Mutating a minibinder against a SWIM-type domain-containing protein

The surface this binder covers combines strands, loops and helices of the target, a SWIM-type domain-containing protein, and mixes hydrophobic side chains with charged ones. The binder has 63 residues and meets it with three helices and a loop. Every structure and outcome here is a computed prediction, and none rests on a binding measurement.

Target sequence: MQGSNEQLKRICDKIRRDKGLGRGTTAKLSALFGDRATRALEAVRRRKVKKYVYQPSGRERWVVVGRSREYMVLPDAEYCTCEDFYFQVVNGVVPHCYHILAQKIAEALKGYDLIREDDSMYEFLSKEW

Starting binder: MSDRERLLALLRRIRRTFSREEVEEIRRLLAERIKSNFPPLDSARELIEELKEIIREVRRRRR

Folding the sequences together gives this model.
């Protein structure tokens, strides 16, 4: 839709150009996404967005740390493992959960922790389930 | 229709078709496949294919 998703792309492009968040940009995010924008901005400010890069493969995984759990965000699919995604985003009630918003904003700001890990650690962690 | 729209439509159908317990199991299984795959599952198309396999598995367990 040309509405909130297209405007979100433009907002993120502006954040990249400005290397920051202006008052007007923050207001636009809140107008488009309401409380989810507020929660996303707080998550970014508190460094809850992590980007894992695994070597030697170069695999990337985006994670948003929540109150008691971590949530994986797949940016290309615009998918999140959280319940808000399954109950609100899937049903078209909102365009994104706050975790996806946080990932997009953090990526644009470079406001995330970059964590480098060995590929062997990825397999180890996956197998523990 | 985009792959993202197809993914969302599939997820809506899953929610209509399966019990709450089964939907939670499908969520867990997809999350596990996302974690464990070494060509990464990044795209909506890839997620759709994984969900189709998971649905077949969950249906077999009902019998």
């Amino acid at each position: 839709m040309q509405g909130s998703n297209e405007q979100l792309k433009r907002i993120c492009d502006k954040i990249r150009r400005d290397k920051g968040l202006g008052r007007g940009t923050t207001a636009k995010l809140s107008a488009l996404f309401g409380d989810r924008a507020t929660r996303a901005l707080e998550a970014v400010r508190r460094r809850k967005v992590k980007k894992y890069v695994y070597q030697p493969s170069g695999r990337e995984r985006w994670v948003v740390v929540g109150r008691s759990r971590e949530y994986m965000v797949l940016p290309d699919a615009e998918y999140c493992t959280c319940e808000d995604f399954y109950f609100q985003v899937v049903n078209g009630v909102v365009p994104h959960c706050y975790h996806i918003l946080a990932q997009k904003i953090a990526e644009a700001l470079k406001g995330y922790d970059l964590i480098r890990e060995d590929d062997s650690m990825y397999e180890f962690l996956s197998k523990e389930w | 229709m985009s792959d993202r729209e197809r993914l969302l439509a599939l997820l809506r159908r899953i929610r209509r078709t399966f019990s709450r317990e089964e939907v939670e199991e499908i969520r867990r299984l997809l999350a596990e496949r996302i974690k464990s795959n070494f060509p990464p599952l990044d795209s909506a198309r890839e997620l759709i294919e994984e969900l189709k396999e998971i649905i077949r598995e969950v249906r077999r367990r009902r019998r």

Each design is compared with the working design, the best so far. Mutations are always in the binder, and their contact partners belong to the target.

1. K35, in helix 2, hydrogen-bonds to Y122 through its backbone. Would adopting K35→H improve predicted binding? No, it is a lateral move, and lysine stays. Histidine lies against M72, S126 and W129 and hydrogen-bonds to the S126 backbone, while its own backbone switches to R59. The new contacts apparently only offset what is given up.

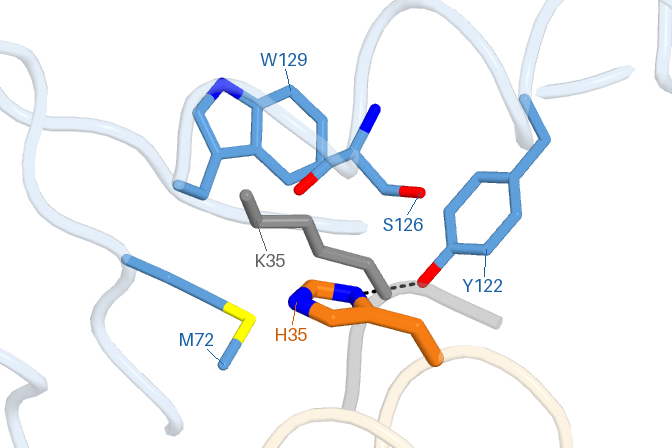
K35→H near target M72, Y122, S126 and W129, with the old side chain gray, the new one orange and target residues blue. Only one of the repeated predictions is pictured each time, with dashes for its possible hydrogen bonds; the description keeps to bonds found in a majority of the models.

2. L7, in helix 1, only grazes Y79. Does L7→V help, hurt or make no difference? It hurts predicted binding and is dropped. Valine touches A77, but binder R4 and R15 lose their hydrogen bonds to the E78 and Y86 backbones. A shorter, branched side chain may change how the helix sits.

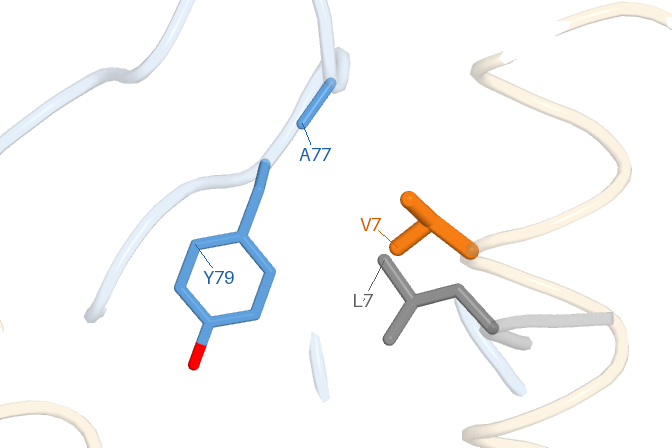
L7→V beside target A77 and Y79.

3. A31, in helix 2, has no lasting contact with the target. With A31→N, is binding predicted to drop? No, it is predicted to rise, and N31 joins the working design. Asparagine rests against T81 and hydrogen-bonds to its backbone and to Y79. The amide probably satisfies polar groups that alanine cannot.

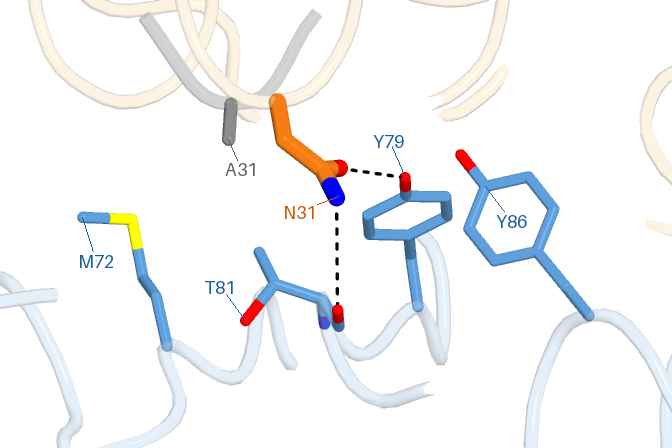
A31→N among target M72, Y79, T81 and Y86.

4. L11, in helix 1, leans on V90. Is predicted binding preserved with L11→N? No, it is greatly reduced, so leucine stays. Asparagine still meets V90, but binder R4 loses a hydrogen bond to the A77 backbone. Placing an amide against a hydrophobic patch is probably costly, and asparagine also suits helices less well.

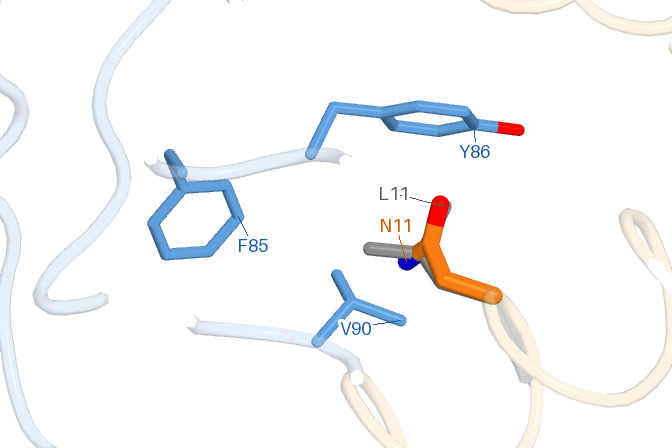
L11→N with target F85, Y86 and V90.

5. In the current working design, K35 lies along S126 and W129 and hydrogen-bonds to both, as well as to Y122. Would switching to K35→L improve predicted binding? No, it comes out about level and is not kept. Leucine touches M72, S126 and W129 without those hydrogen bonds, suggesting an even trade of polar for hydrophobic contact.

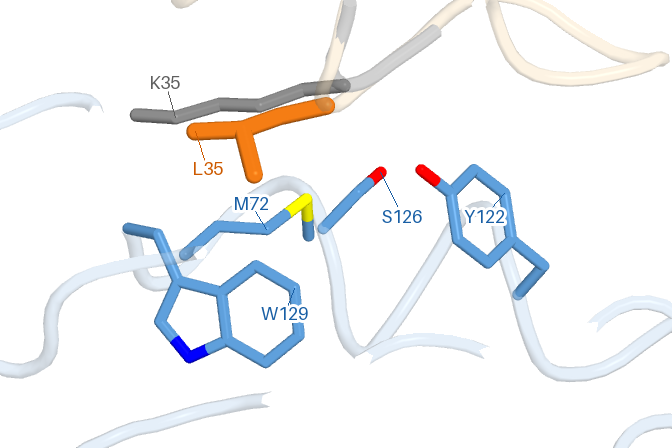
K35→L with target M72, Y122, S126 and W129.

6. L47, in helix 3, sits against L74 and Y79. How does L47→E rate? It weakens predicted binding and is set aside. Glutamate keeps Y79 but loses L74, and binder A44 leaves A77. A carboxylate is likely a poor match for this hydrophobic spot.

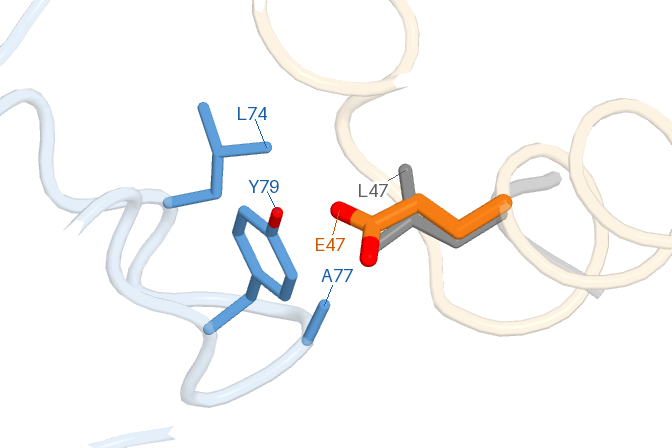
L47→E facing target L74, A77 and Y79.

7. Suppose K35, with its contacts to Y122, S126 and W129, undergoes K35→N. Is binding predicted to fall? Yes, and lysine remains. Asparagine reaches only S126, touching it and hydrogen-bonding to its backbone. It seems too short and polar to replace the lost contacts, lacking the M72 and W129 contact that histidine and leucine make.

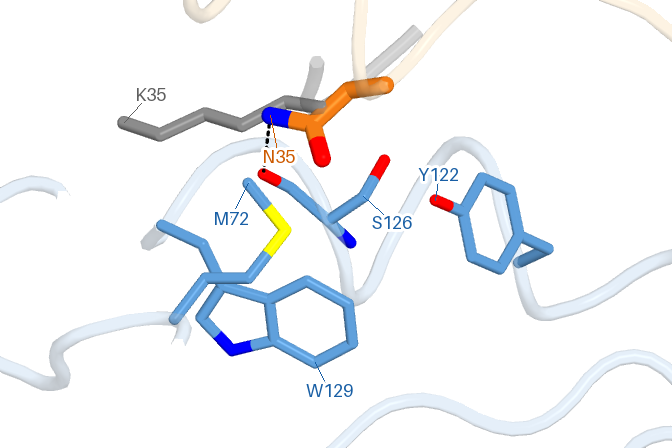
K35→N near target M72, Y122, S126 and W129.

8. L41, in the loop before helix 3, hydrogen-bonds to R61 through its backbone. Does predicted binding survive L41→V? Yes, essentially unchanged, so the working design stands. Valine just brushes R61 and L74, and binder D42 loses its backbone hydrogen bond to A77. These loop contacts appear to be dispensable.

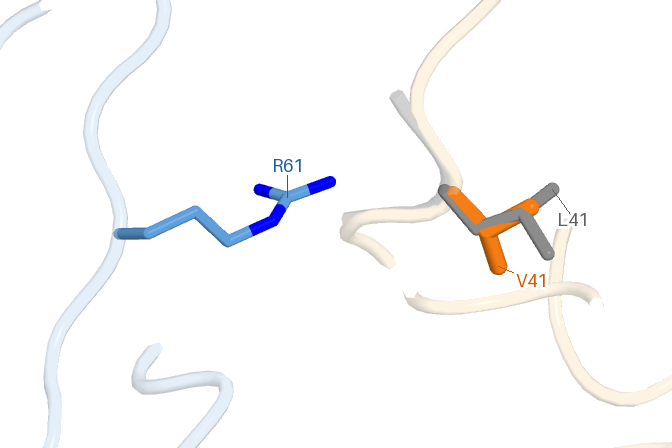
L41→V next to target R61.

9. K35 still engages Y122, S126 and W129. Would taking K35→W strengthen predicted binding? Yes, it is an improvement, and W35 is carried forward. Tryptophan spreads across V63, E70, Y71, M72 and W129, with its backbone hydrogen-bonded to R61 and Y122. Binder F38 also gains D119 and Y122, although binder D42 loses its salt bridge to R61. The broad indole probably covers strand surface that the smaller side chains miss.

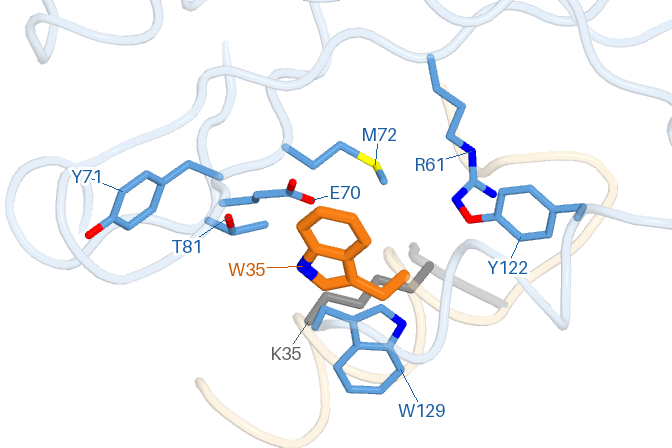
K35→W among target R61, E70, Y71, M72, T81, Y122 and W129.

10. L47 rests on L74 and Y79. Is L47→D helpful, harmful or neutral? It is very harmful to predicted binding and is discarded. Aspartate hardly reaches L74, A77 or Y79. It brings the same charge as glutamate with less hydrocarbon and a weaker preference for helices, which may explain the larger loss.

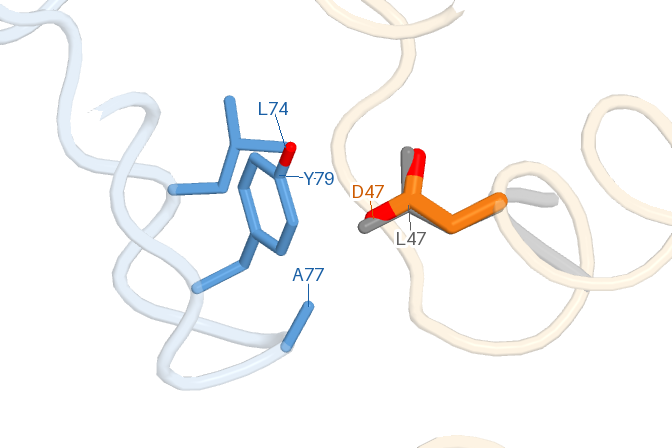
L47→D opposite target L74, A77 and Y79.

11. W35 spans V63, E70, Y71, M72 and W129. If W35→F is introduced, is binding expected to drop? Yes, so tryptophan stays. Of those partners, phenylalanine keeps only M72, and its backbone now hydrogen-bonds to S126. An aromatic ring alone seems insufficient, and the size of the indole probably matters.

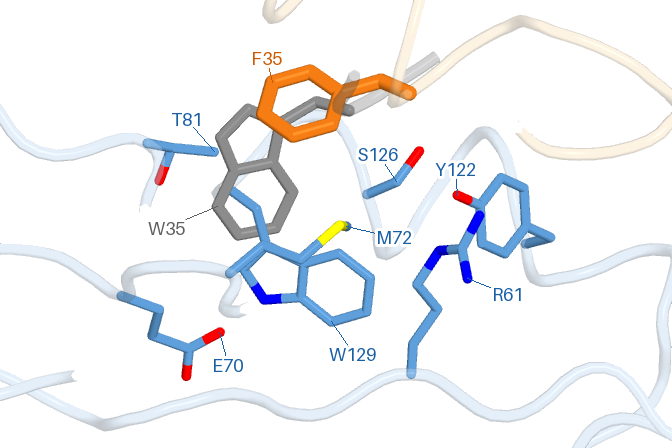
W35→F with target R61, E70, M72, T81, Y122, S126 and W129.

12. L41 now makes only glancing contact with L74. Is predicted binding retained with L41→H? Yes, at much the same level, and the mutation is not adopted. Histidine finds no steady partner. Together with the valine result, this suggests that the side chain here contributes little.

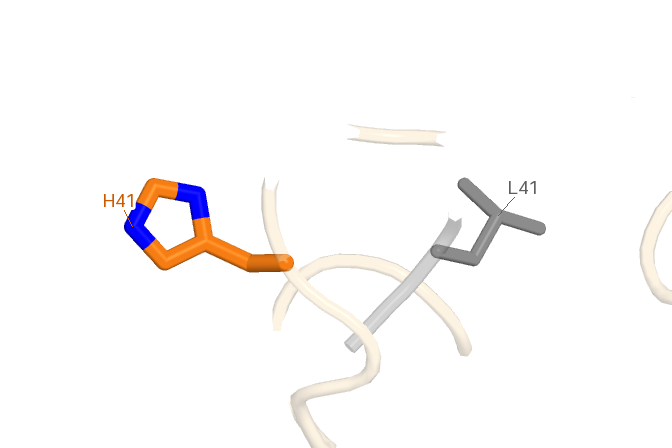
L41→H, with the old binder laid onto the new pose and no target residue near enough to draw.

13. L47 contacts L74 and Y79. Would L47→Y be a better choice for predicted binding? No, it is a large setback, and leucine remains. Tyrosine keeps L74 but loses Y79, and binder R15 loses its hydrogen bond to the Y86 backbone. The ring may be too bulky for the space, or its hydroxyl poorly accommodated.

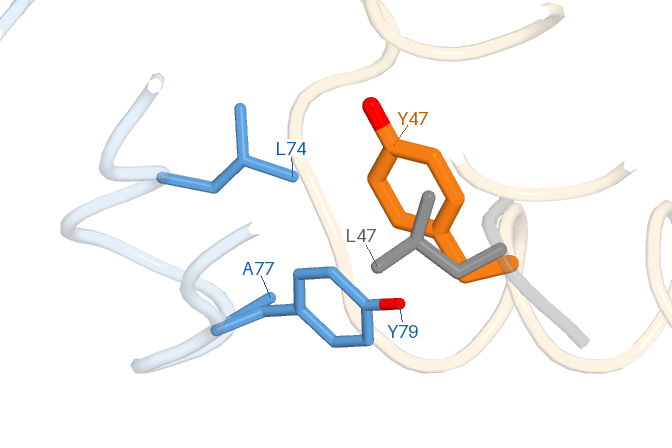
L47→Y against target L74, A77 and Y79.

14. At the same site beside L74 and Y79, does L47→F help, hurt or change nothing? It badly hurts predicted binding and is rejected. Phenylalanine touches L74, A77 and Y79, so its own contacts do not explain the loss. Elsewhere, binder F38 leaves D119 and Y122, and binder R4 leaves A77. Since both aromatics fare poorly, ring shape is a likelier problem than the tyrosine hydroxyl.

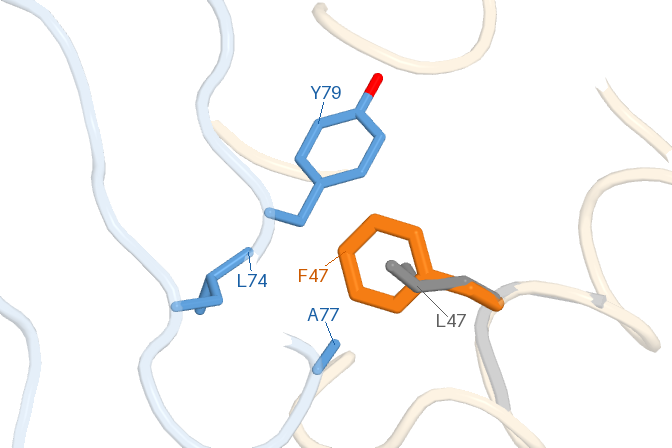
L47→F beside target L74, A77 and Y79.

15. R4, in helix 1, lies against A77 and E78, hydrogen-bonds to their backbones and forms a salt bridge with E78. Given R4→K, is binding predicted to decline? No, it is predicted to increase, and K4 enters the working design. Lysine keeps the salt bridge and touches D76, A77 and E78, without the backbone hydrogen bonds. Its slimmer tip may fit this acidic stretch better, though the contacts give no clear explanation.

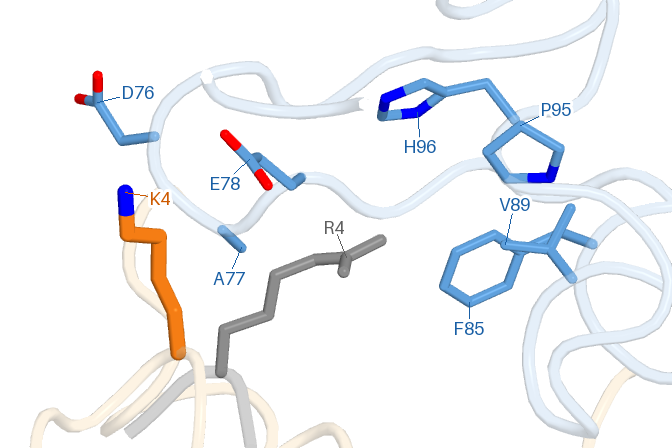
R4→K with target D76, A77, E78, F85, V89, P95 and H96.

16. R27, in helix 2, runs along C82, E83 and Y86, hydrogen-bonds to the T81 backbone and forms a salt bridge with E83. Does predicted binding hold up with R27→N? No, it is reduced, and arginine stays. Asparagine retains only Y86, and binder V23 loses F87. The loss of both reach and positive charge is the likely cause.

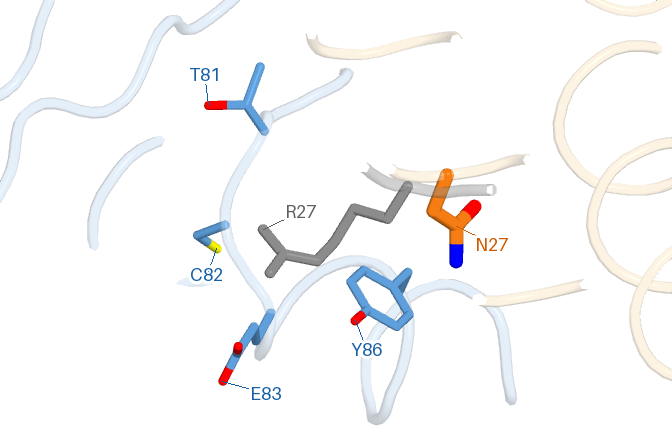
R27→N near target T81, C82, E83 and Y86.

The best design overall is design 15, which carries R4→K, A31→N and K35→W. Its predicted binding is far better than that of the starting binder, and its interface is modelled with confidence.

Final binder: MSDKERLLALLRRIRRTFSREEVEEIRRLLNERIWSNFPPLDSARELIEELKEIIREVRRRRR

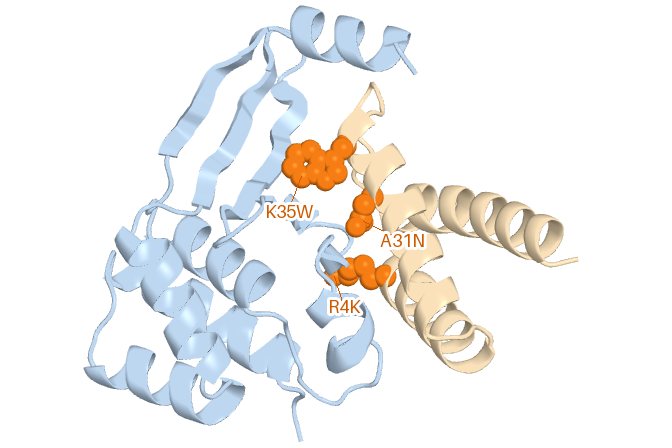
The final complex, with the target pale blue, the binder pale orange and the side chains that differ from the start as orange spheres.

On this target, the predictions favor hydrophobic side chains of the right shape. Leucine suits binder position 47, against target L74 and Y79, where acids and aromatic rings are best avoided. Leucine also suits position 11, against target F85, Y86 and V90, where asparagine is very costly, and it is preferred to valine at position 7. Position 35 does best with tryptophan, which covers target V63, E70 and M72 in the final model; the smaller residues tried bring no gain.

Around these, the predictions favor well-placed polar groups: asparagine at binder position 31 for target Y79 and the T81 backbone, lysine at 4 for target E78, and the long, positive arginine rather than asparagine at 27 for target E83. Binder position 41 tolerates both substitutions tried and appears to carry little of the interface.